Biochemist: The target is uL29, a large ribosomal subunit protein from an unclassified member of candidate division NC10. Where does our nanobody sit?

Structural biologist: On a mostly helical surface that mixes charged and hydrophobic side chains. All structures and binding effects here are computed, not measured.

Biochemist: The target sequence is MKFDELKDLTAEELRQKATELQEDLFKLRLRQSTTQLENPMRIRQLRRDIARIRTAQRALADAGPGAPAKGAAQP

The starting nanobody, numbered sequentially along its chain, is QVQLVESGGGLVQPGGRLRLSCAASGFTFRSYSLQWYRQSPGTERELVAAINRILGSTDYGDSVKGRFTISRDNAKTTVYLEMNSLKPEDTATYYCSADNKDDQYWGRGTQVTVSS

Each candidate is compared with the parent, the best design so far. Is the effect of L55W with T58K on affinity positive, negative, or null?

Structural biologist: In CDR2, L55 nestles among target L6, K17, L21, D49 and I53, with a backbone hydrogen bond to M1; T58 grazes target Q45. The predicted effect is strongly negative. No reliable binding geometry emerges; tryptophan may overfill the leucine's niche.

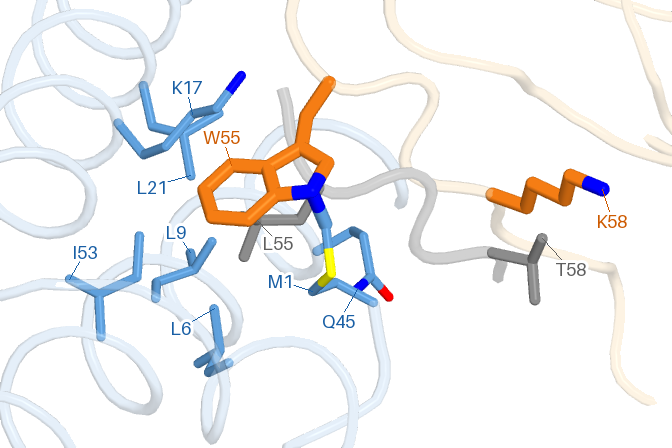
L55W and T58K near target M1, L21, Q45 and I53, with old side chains gray, new ones orange and target residues blue. Dashes in these pictures mark polar contacts in a single prediction; some don't hold up in repeat predictions, and the text doesn't count them.

Biochemist: How does N52H with L55F stack up against the parent?

Structural biologist: N52, also in CDR2, lightly touches target L21, Q45, L46 and D49, near L55's niche. The candidate is predicted to fall behind. Its placement is uncertain, and either ring could crowd the site.

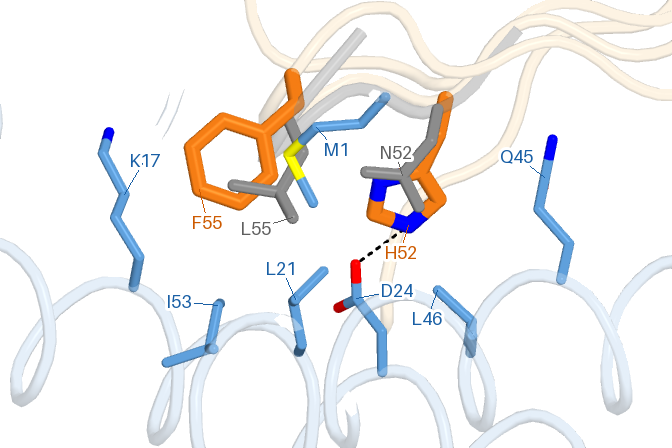
N52H and L55F near target L21, Q45 and L46.

Biochemist: Could I51T with S57G give a tighter hold?

Structural biologist: In CDR2, I51 brushes target Q45, while S57 hydrogen-bonds to Q45 and D49. No, the modelled hold is much looser. The complex is poorly defined, perhaps because glycine removes a hydroxyl and makes the loop floppier.

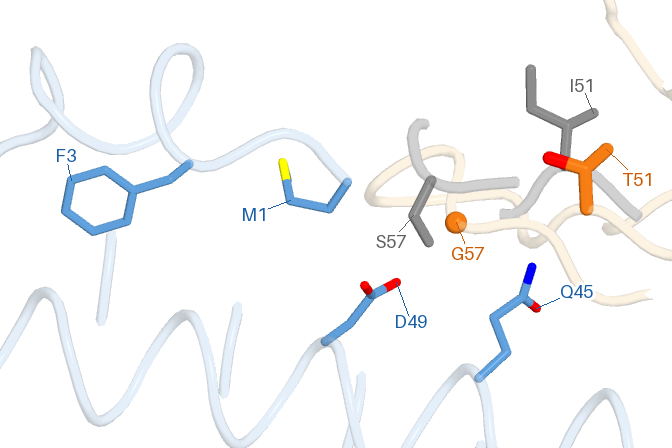
I51T and S57G near target Q45 and D49.

Biochemist: Suppose we introduce S33R and N100R. What happens to binding?

Structural biologist: S33 in CDR1 skims target R42, and N100 in CDR3 makes a backbone hydrogen bond with target R31. Predicted binding decreases sharply. No clear arrangement appears; the added arginines may be repelled by the target's own.

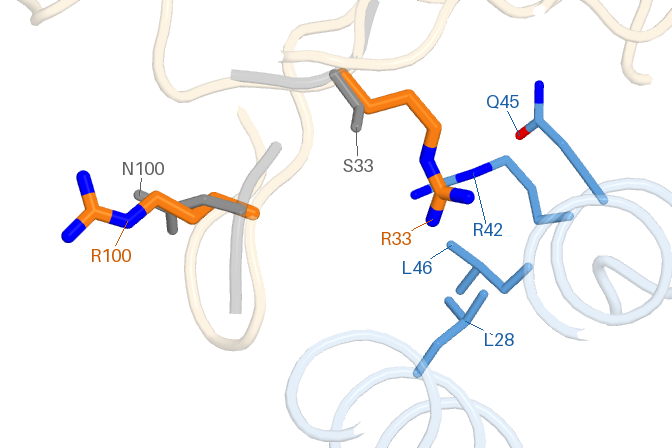
S33R and N100R overlaid on the parent's pose, near target L28 and R42.

Biochemist: Consider S57T with Q104E. Does that raise, lower, or preserve binding?

Structural biologist: S57 bonds to target Q45 and D49, and Q104 in CDR3 just reaches target R31. It raises predicted binding, making this the parent. T57 keeps those bonds and adds packing against D49, while E104 lies against R31 in a salt bridge. The extra methyl and the complementary charge could both help.

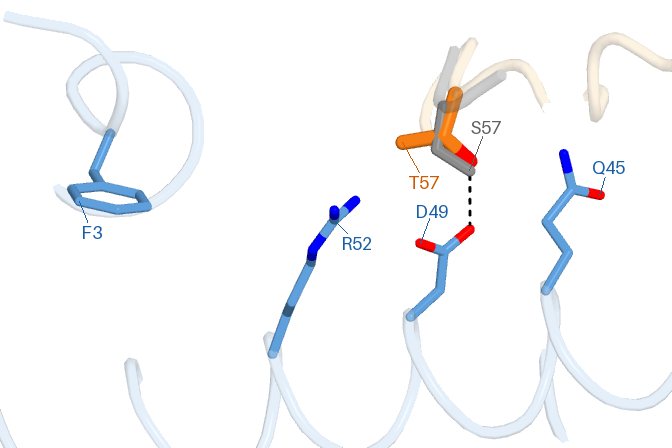
S57T near target Q45, D49 and R52.

Biochemist: How does T57M with T58V compare in affinity?

Structural biologist: T57 holds target Q45 and D49, while T58 is marginal at Q45. The candidate falls far short in the prediction. Its position is unresolved, possibly because methionine trades the hydroxyl for length.

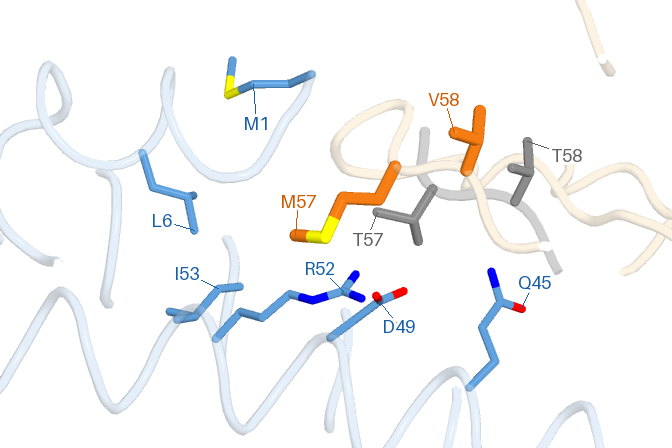
T57M and T58V near target Q45, D49 and R52.

Biochemist: Are S33R and T57Y together positive, negative, or null?

Structural biologist: S33 lies at the edge of target D24 and R42, and T57 fits against D49. Strongly negative, by the computation. No dependable complex forms, and both replacements put large side chains where small ones may be needed.

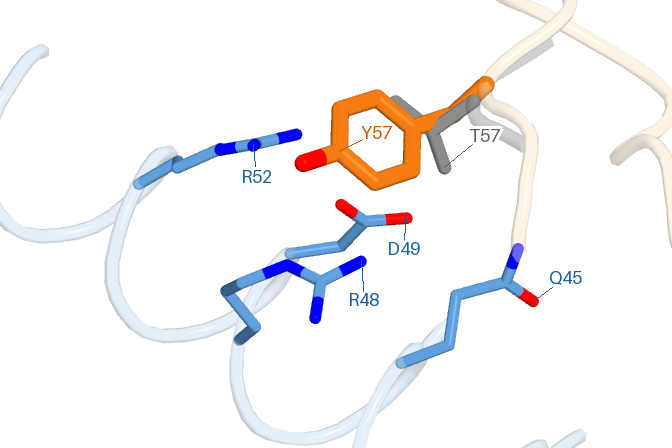
T57Y overlaid on the parent's pose, near target Q45, R48 and D49.

Biochemist: Where does D59V with D102E stand against the parent?

Structural biologist: D59 in CDR2 rests on target M41 and forms a salt bridge with R48; D102 in CDR3 grazes target R31. It is predicted to be far behind. The geometry is uncertain, but valine cannot make that salt bridge, a plausible cost.

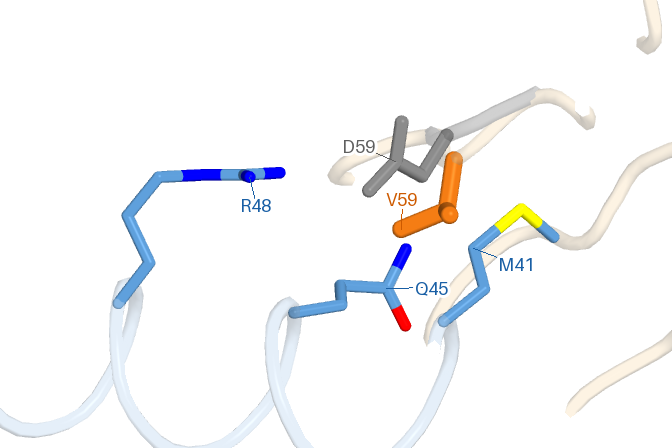
D59V overlaid on the parent's pose, near target M41, Q45 and R48.

Biochemist: Could Q35E with L55F tighten the hold?

Structural biologist: The nanobody's Q35 leans on target R42, and L55 on K17, L21, D49 and I53. No, the expected hold is far looser, with no settled placement. Glutamate seems a natural partner for arginine, and phenylalanine features in another setback, so I suspect the ring.

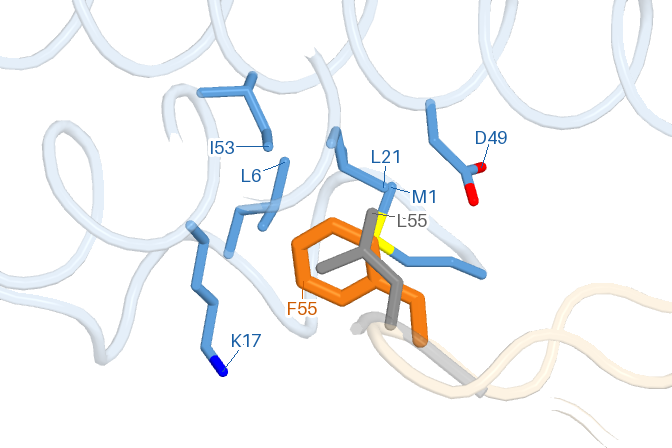
L55F near target K17, L21 and I53.

Biochemist: What happens if we introduce S31H and I54V?

Structural biologist: S31 in CDR1 has no steady partner. I54 in CDR2 lies against target K17, E20 and L21, with a backbone hydrogen bond to K17. Predicted binding increases, and both replacements carry forward. H31 has no steady partner either; V54 keeps the packing without the bond. The neighboring R53 gains a bond to target E20's backbone, a salt bridge with E23 and packing against D24. The smaller valine may let it settle closer.

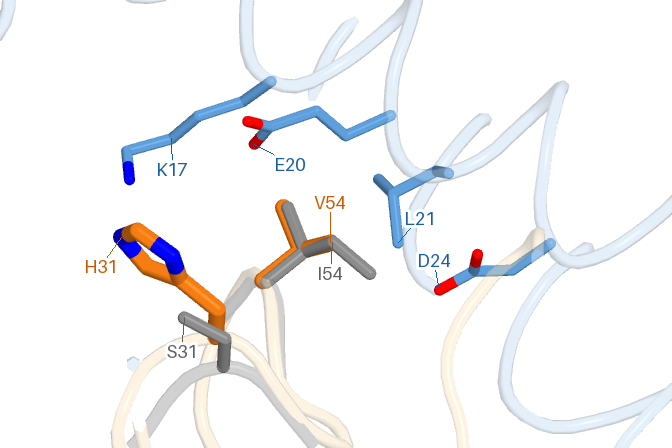
S31H and I54V, with target K17, E20, L21 and D24.

Biochemist: Consider V54I with L55I. Is binding raised, lowered, or preserved?

Structural biologist: V54 meets target K17, E20 and L21; L55 meets M1, K17, L21, D49 and I53. Greatly lowered, in the model. I54 touches the same residues, but I55 keeps only the M1 backbone bond and D49 contact. The nanobody's R53 loses its recent gains, although D59 and E104 add packing against target Q45 and R31. Isoleucine, branching nearer the backbone, seems to fill leucine's niche poorly.

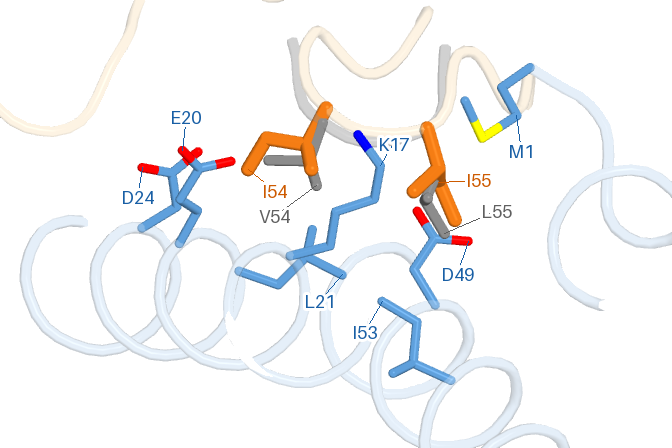
V54I and L55I near target K17, L21, D49 and I53.

Biochemist: How does S33D with L55N compare with the parent?

Structural biologist: S33 borders target D24 and R42, and L55 occupies its largely hydrophobic niche. Computed affinity falls well short. No convincing complex appears; asparagine may be too polar there, and aspartate could repel D24.

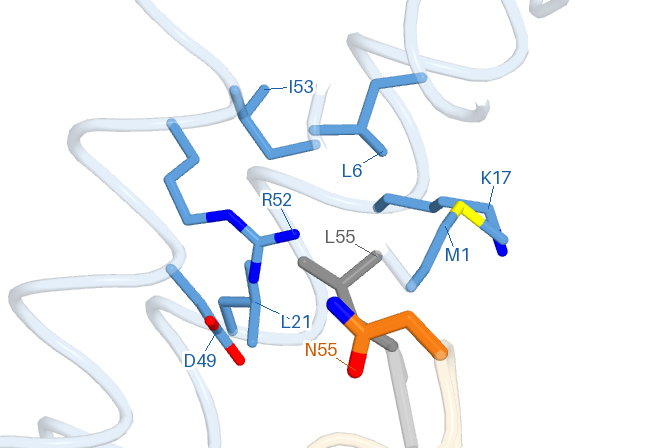
L55N overlaid on the parent's pose, near target L6, L21 and I53.

Biochemist: Is the effect of S33V with N100Q positive, negative, or null?

Structural biologist: S33 only skims target D24 and R42, while N100 now makes its backbone bond with target K27. The predicted effect is very negative. The placement is unreliable, and the parent's contacts don't explain such a loss from modest replacements.

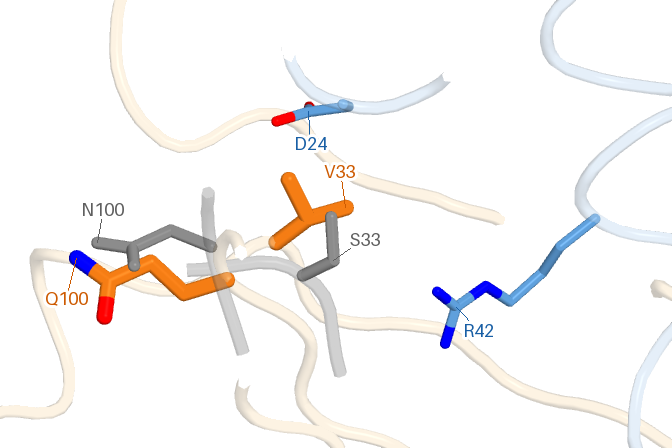
S33V and N100Q, with target D24 and R42.

Biochemist: How does N52R with D99G stack up?

Structural biologist: N52 now hydrogen-bonds to target Q45 and D49, and D99 in CDR3 pairs with target R42. Far behind, the prediction says. No firm geometry emerges; arginine may not fit, and glycine gives up a salt bridge.

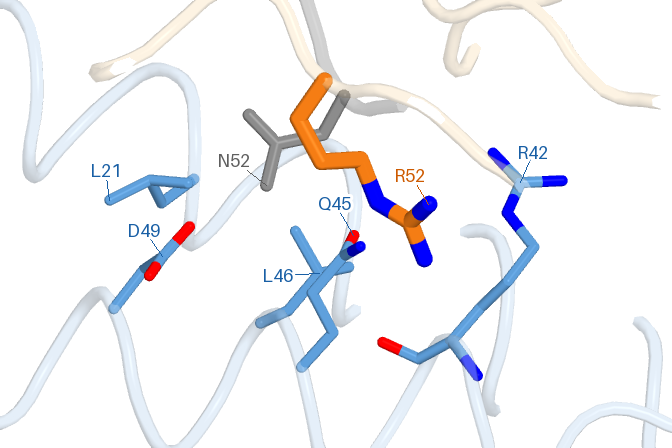
N52R overlaid on the parent's pose, near target Q45, L46 and D49.

Biochemist: Could V54I with T57S give a tighter hold?

Structural biologist: V54 sits against target K17, E20 and L21, and T57 against Q45 and D49. No, the modelled hold is looser. I54 keeps its neighbors, and S57 keeps the hydrogen bonds but loses the packing. The nanobody's N52 lets go of target D49, and R53 of E20 and E23. Those R53 contacts vanish both times isoleucine returns, which suggests that valine makes room for them.

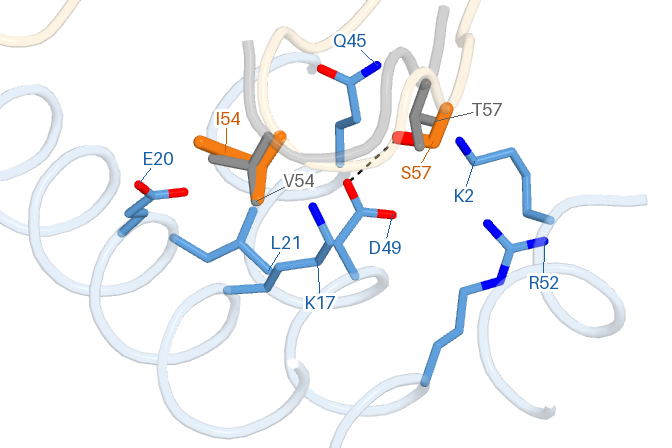
V54I and T57S near target E20, L21, Q45 and D49.

Biochemist: Say we introduce L55M and T57Y. What happens?

Structural biologist: L55 fills the niche by target L21 and I53, and T57 bonds to Q45 and D49. Expected binding decreases steeply, leaving the complex ill defined. Tyrosine is again a suspect for its bulk, so methionine's own effect is unknown.

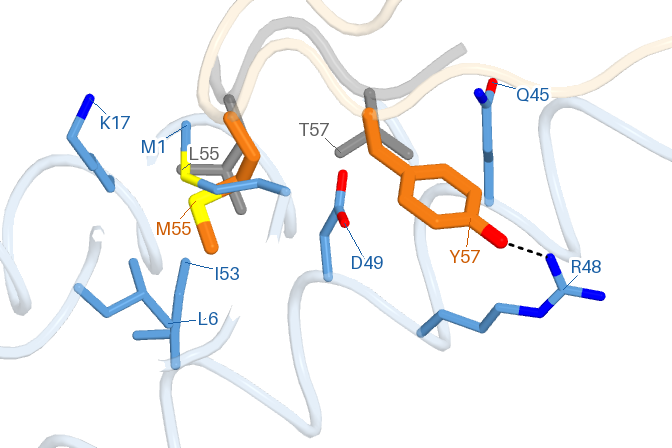
L55M and T57Y near target Q45, D49 and I53.

Biochemist: Consider S33D with T57S. Does it raise, lower, or preserve binding?

Structural biologist: S33 flanks target D24 and R42, and T57 presses against Q45 and D49. It lowers predicted binding greatly, with no trustworthy placement. Other designs dock with S57, so aspartate is the likelier cause. Since basic, acidic and hydrophobic replacements at 33 all accompany large losses, fit may matter more than charge.

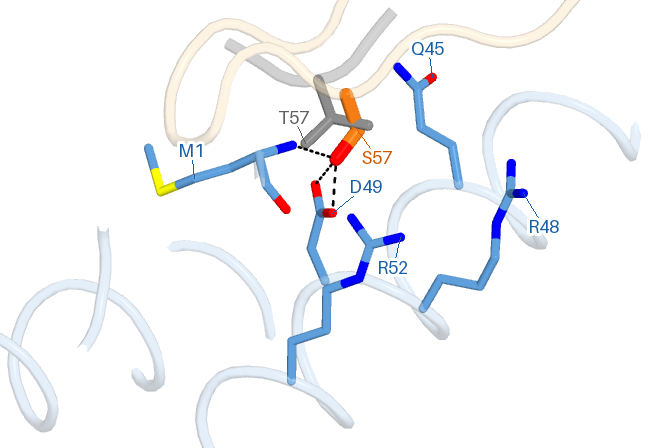
T57S near target Q45, D49 and R52.

Biochemist: How does G56N with T58I compare in affinity?

Structural biologist: In CDR2, G56 brushes target M1, and T58 brushes Q45. The candidate is predicted to outperform the parent and takes its place. N56 has no steady partner, and I58 still only grazes Q45. Elsewhere, framework Y37 and W106 gain packing against target L37, and D59 bonds to target Q45, while R53 loses its bond to E20. A subtle repositioning may be responsible, since the replaced residues' own contacts don't explain the gain.

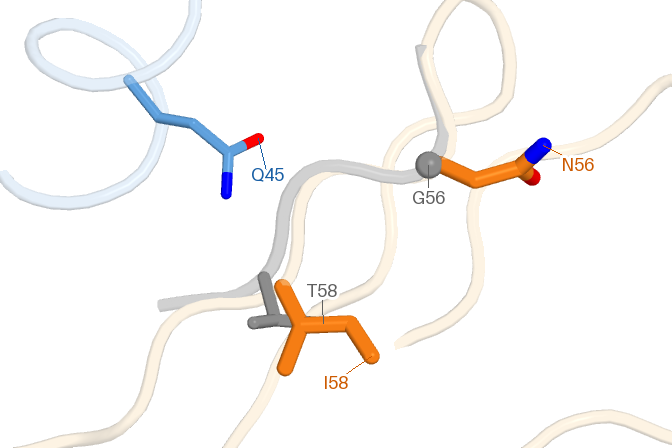
G56N and T58I, with target Q45.

Biochemist: Are V54F and L55Y positive, negative, or null?

Structural biologist: V54 contacts target K17, E20 and L21; L55 now contacts M1, L6, K17, D49 and I53. Strongly negative, as modelled. No clear docking remains, and the adjacent rings probably crowd a surface suited to smaller aliphatic groups.

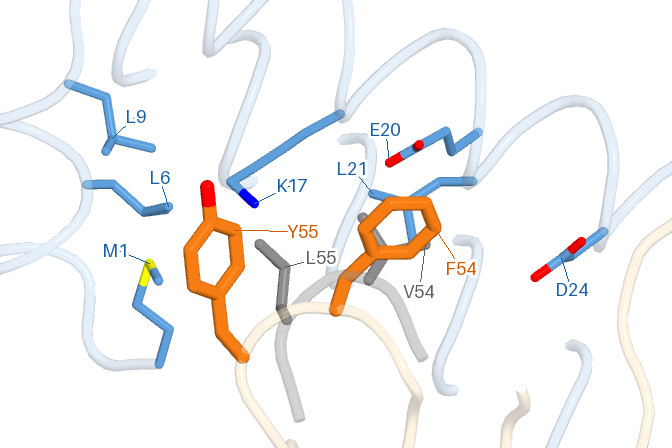
V54F and L55Y overlaid on the parent's pose, near target L6, K17 and L21.

Biochemist: Which design is best overall?

Structural biologist: The one carrying S31H, I54V, G56N, S57T, T58I and Q104E. It is predicted to bind far better than the start, with a confidently modelled interface. Its sequence is QVQLVESGGGLVQPGGRLRLSCAASGFTFRHYSLQWYRQSPGTERELVAAINRVLNTIDYGDSVKGRFTISRDNAKTTVYLEMNSLKPEDTATYYCSADNKDDEYWGRGTQVTVSS

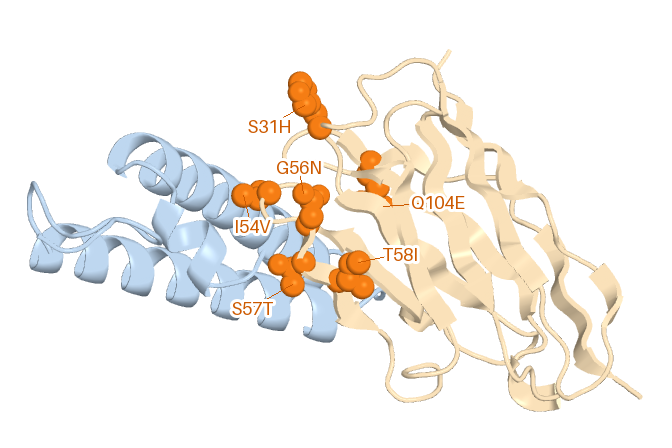
The final complex, with the target pale blue, the nanobody pale orange and side chains that differ from the start as orange spheres.

Biochemist: What does this target want from a binder?

Structural biologist: The predictions favor a compact, closely fitted CDR2. That means valine at 54 against target K17, E20 and L21, leucine at 55 against M1, L6 and I53, and asparagine at 52 and threonine at 57 hydrogen-bonding to Q45 and D49.

Around that, they favor complementary charges: the nanobody's R53 with target E23 and D24, D59 with R48, D99 with K27 and R42, and E104 with R31. Framework Y37, R45 and W106 cover target L37, while framework L47 rests on M41 and R42.

They disfavor bulky side chains at 52, 54, 55 and 57, replacing S33 or L55, and removing the acids at 59 and 99. Because every replacement comes paired with another, those preferences for single positions remain inferences.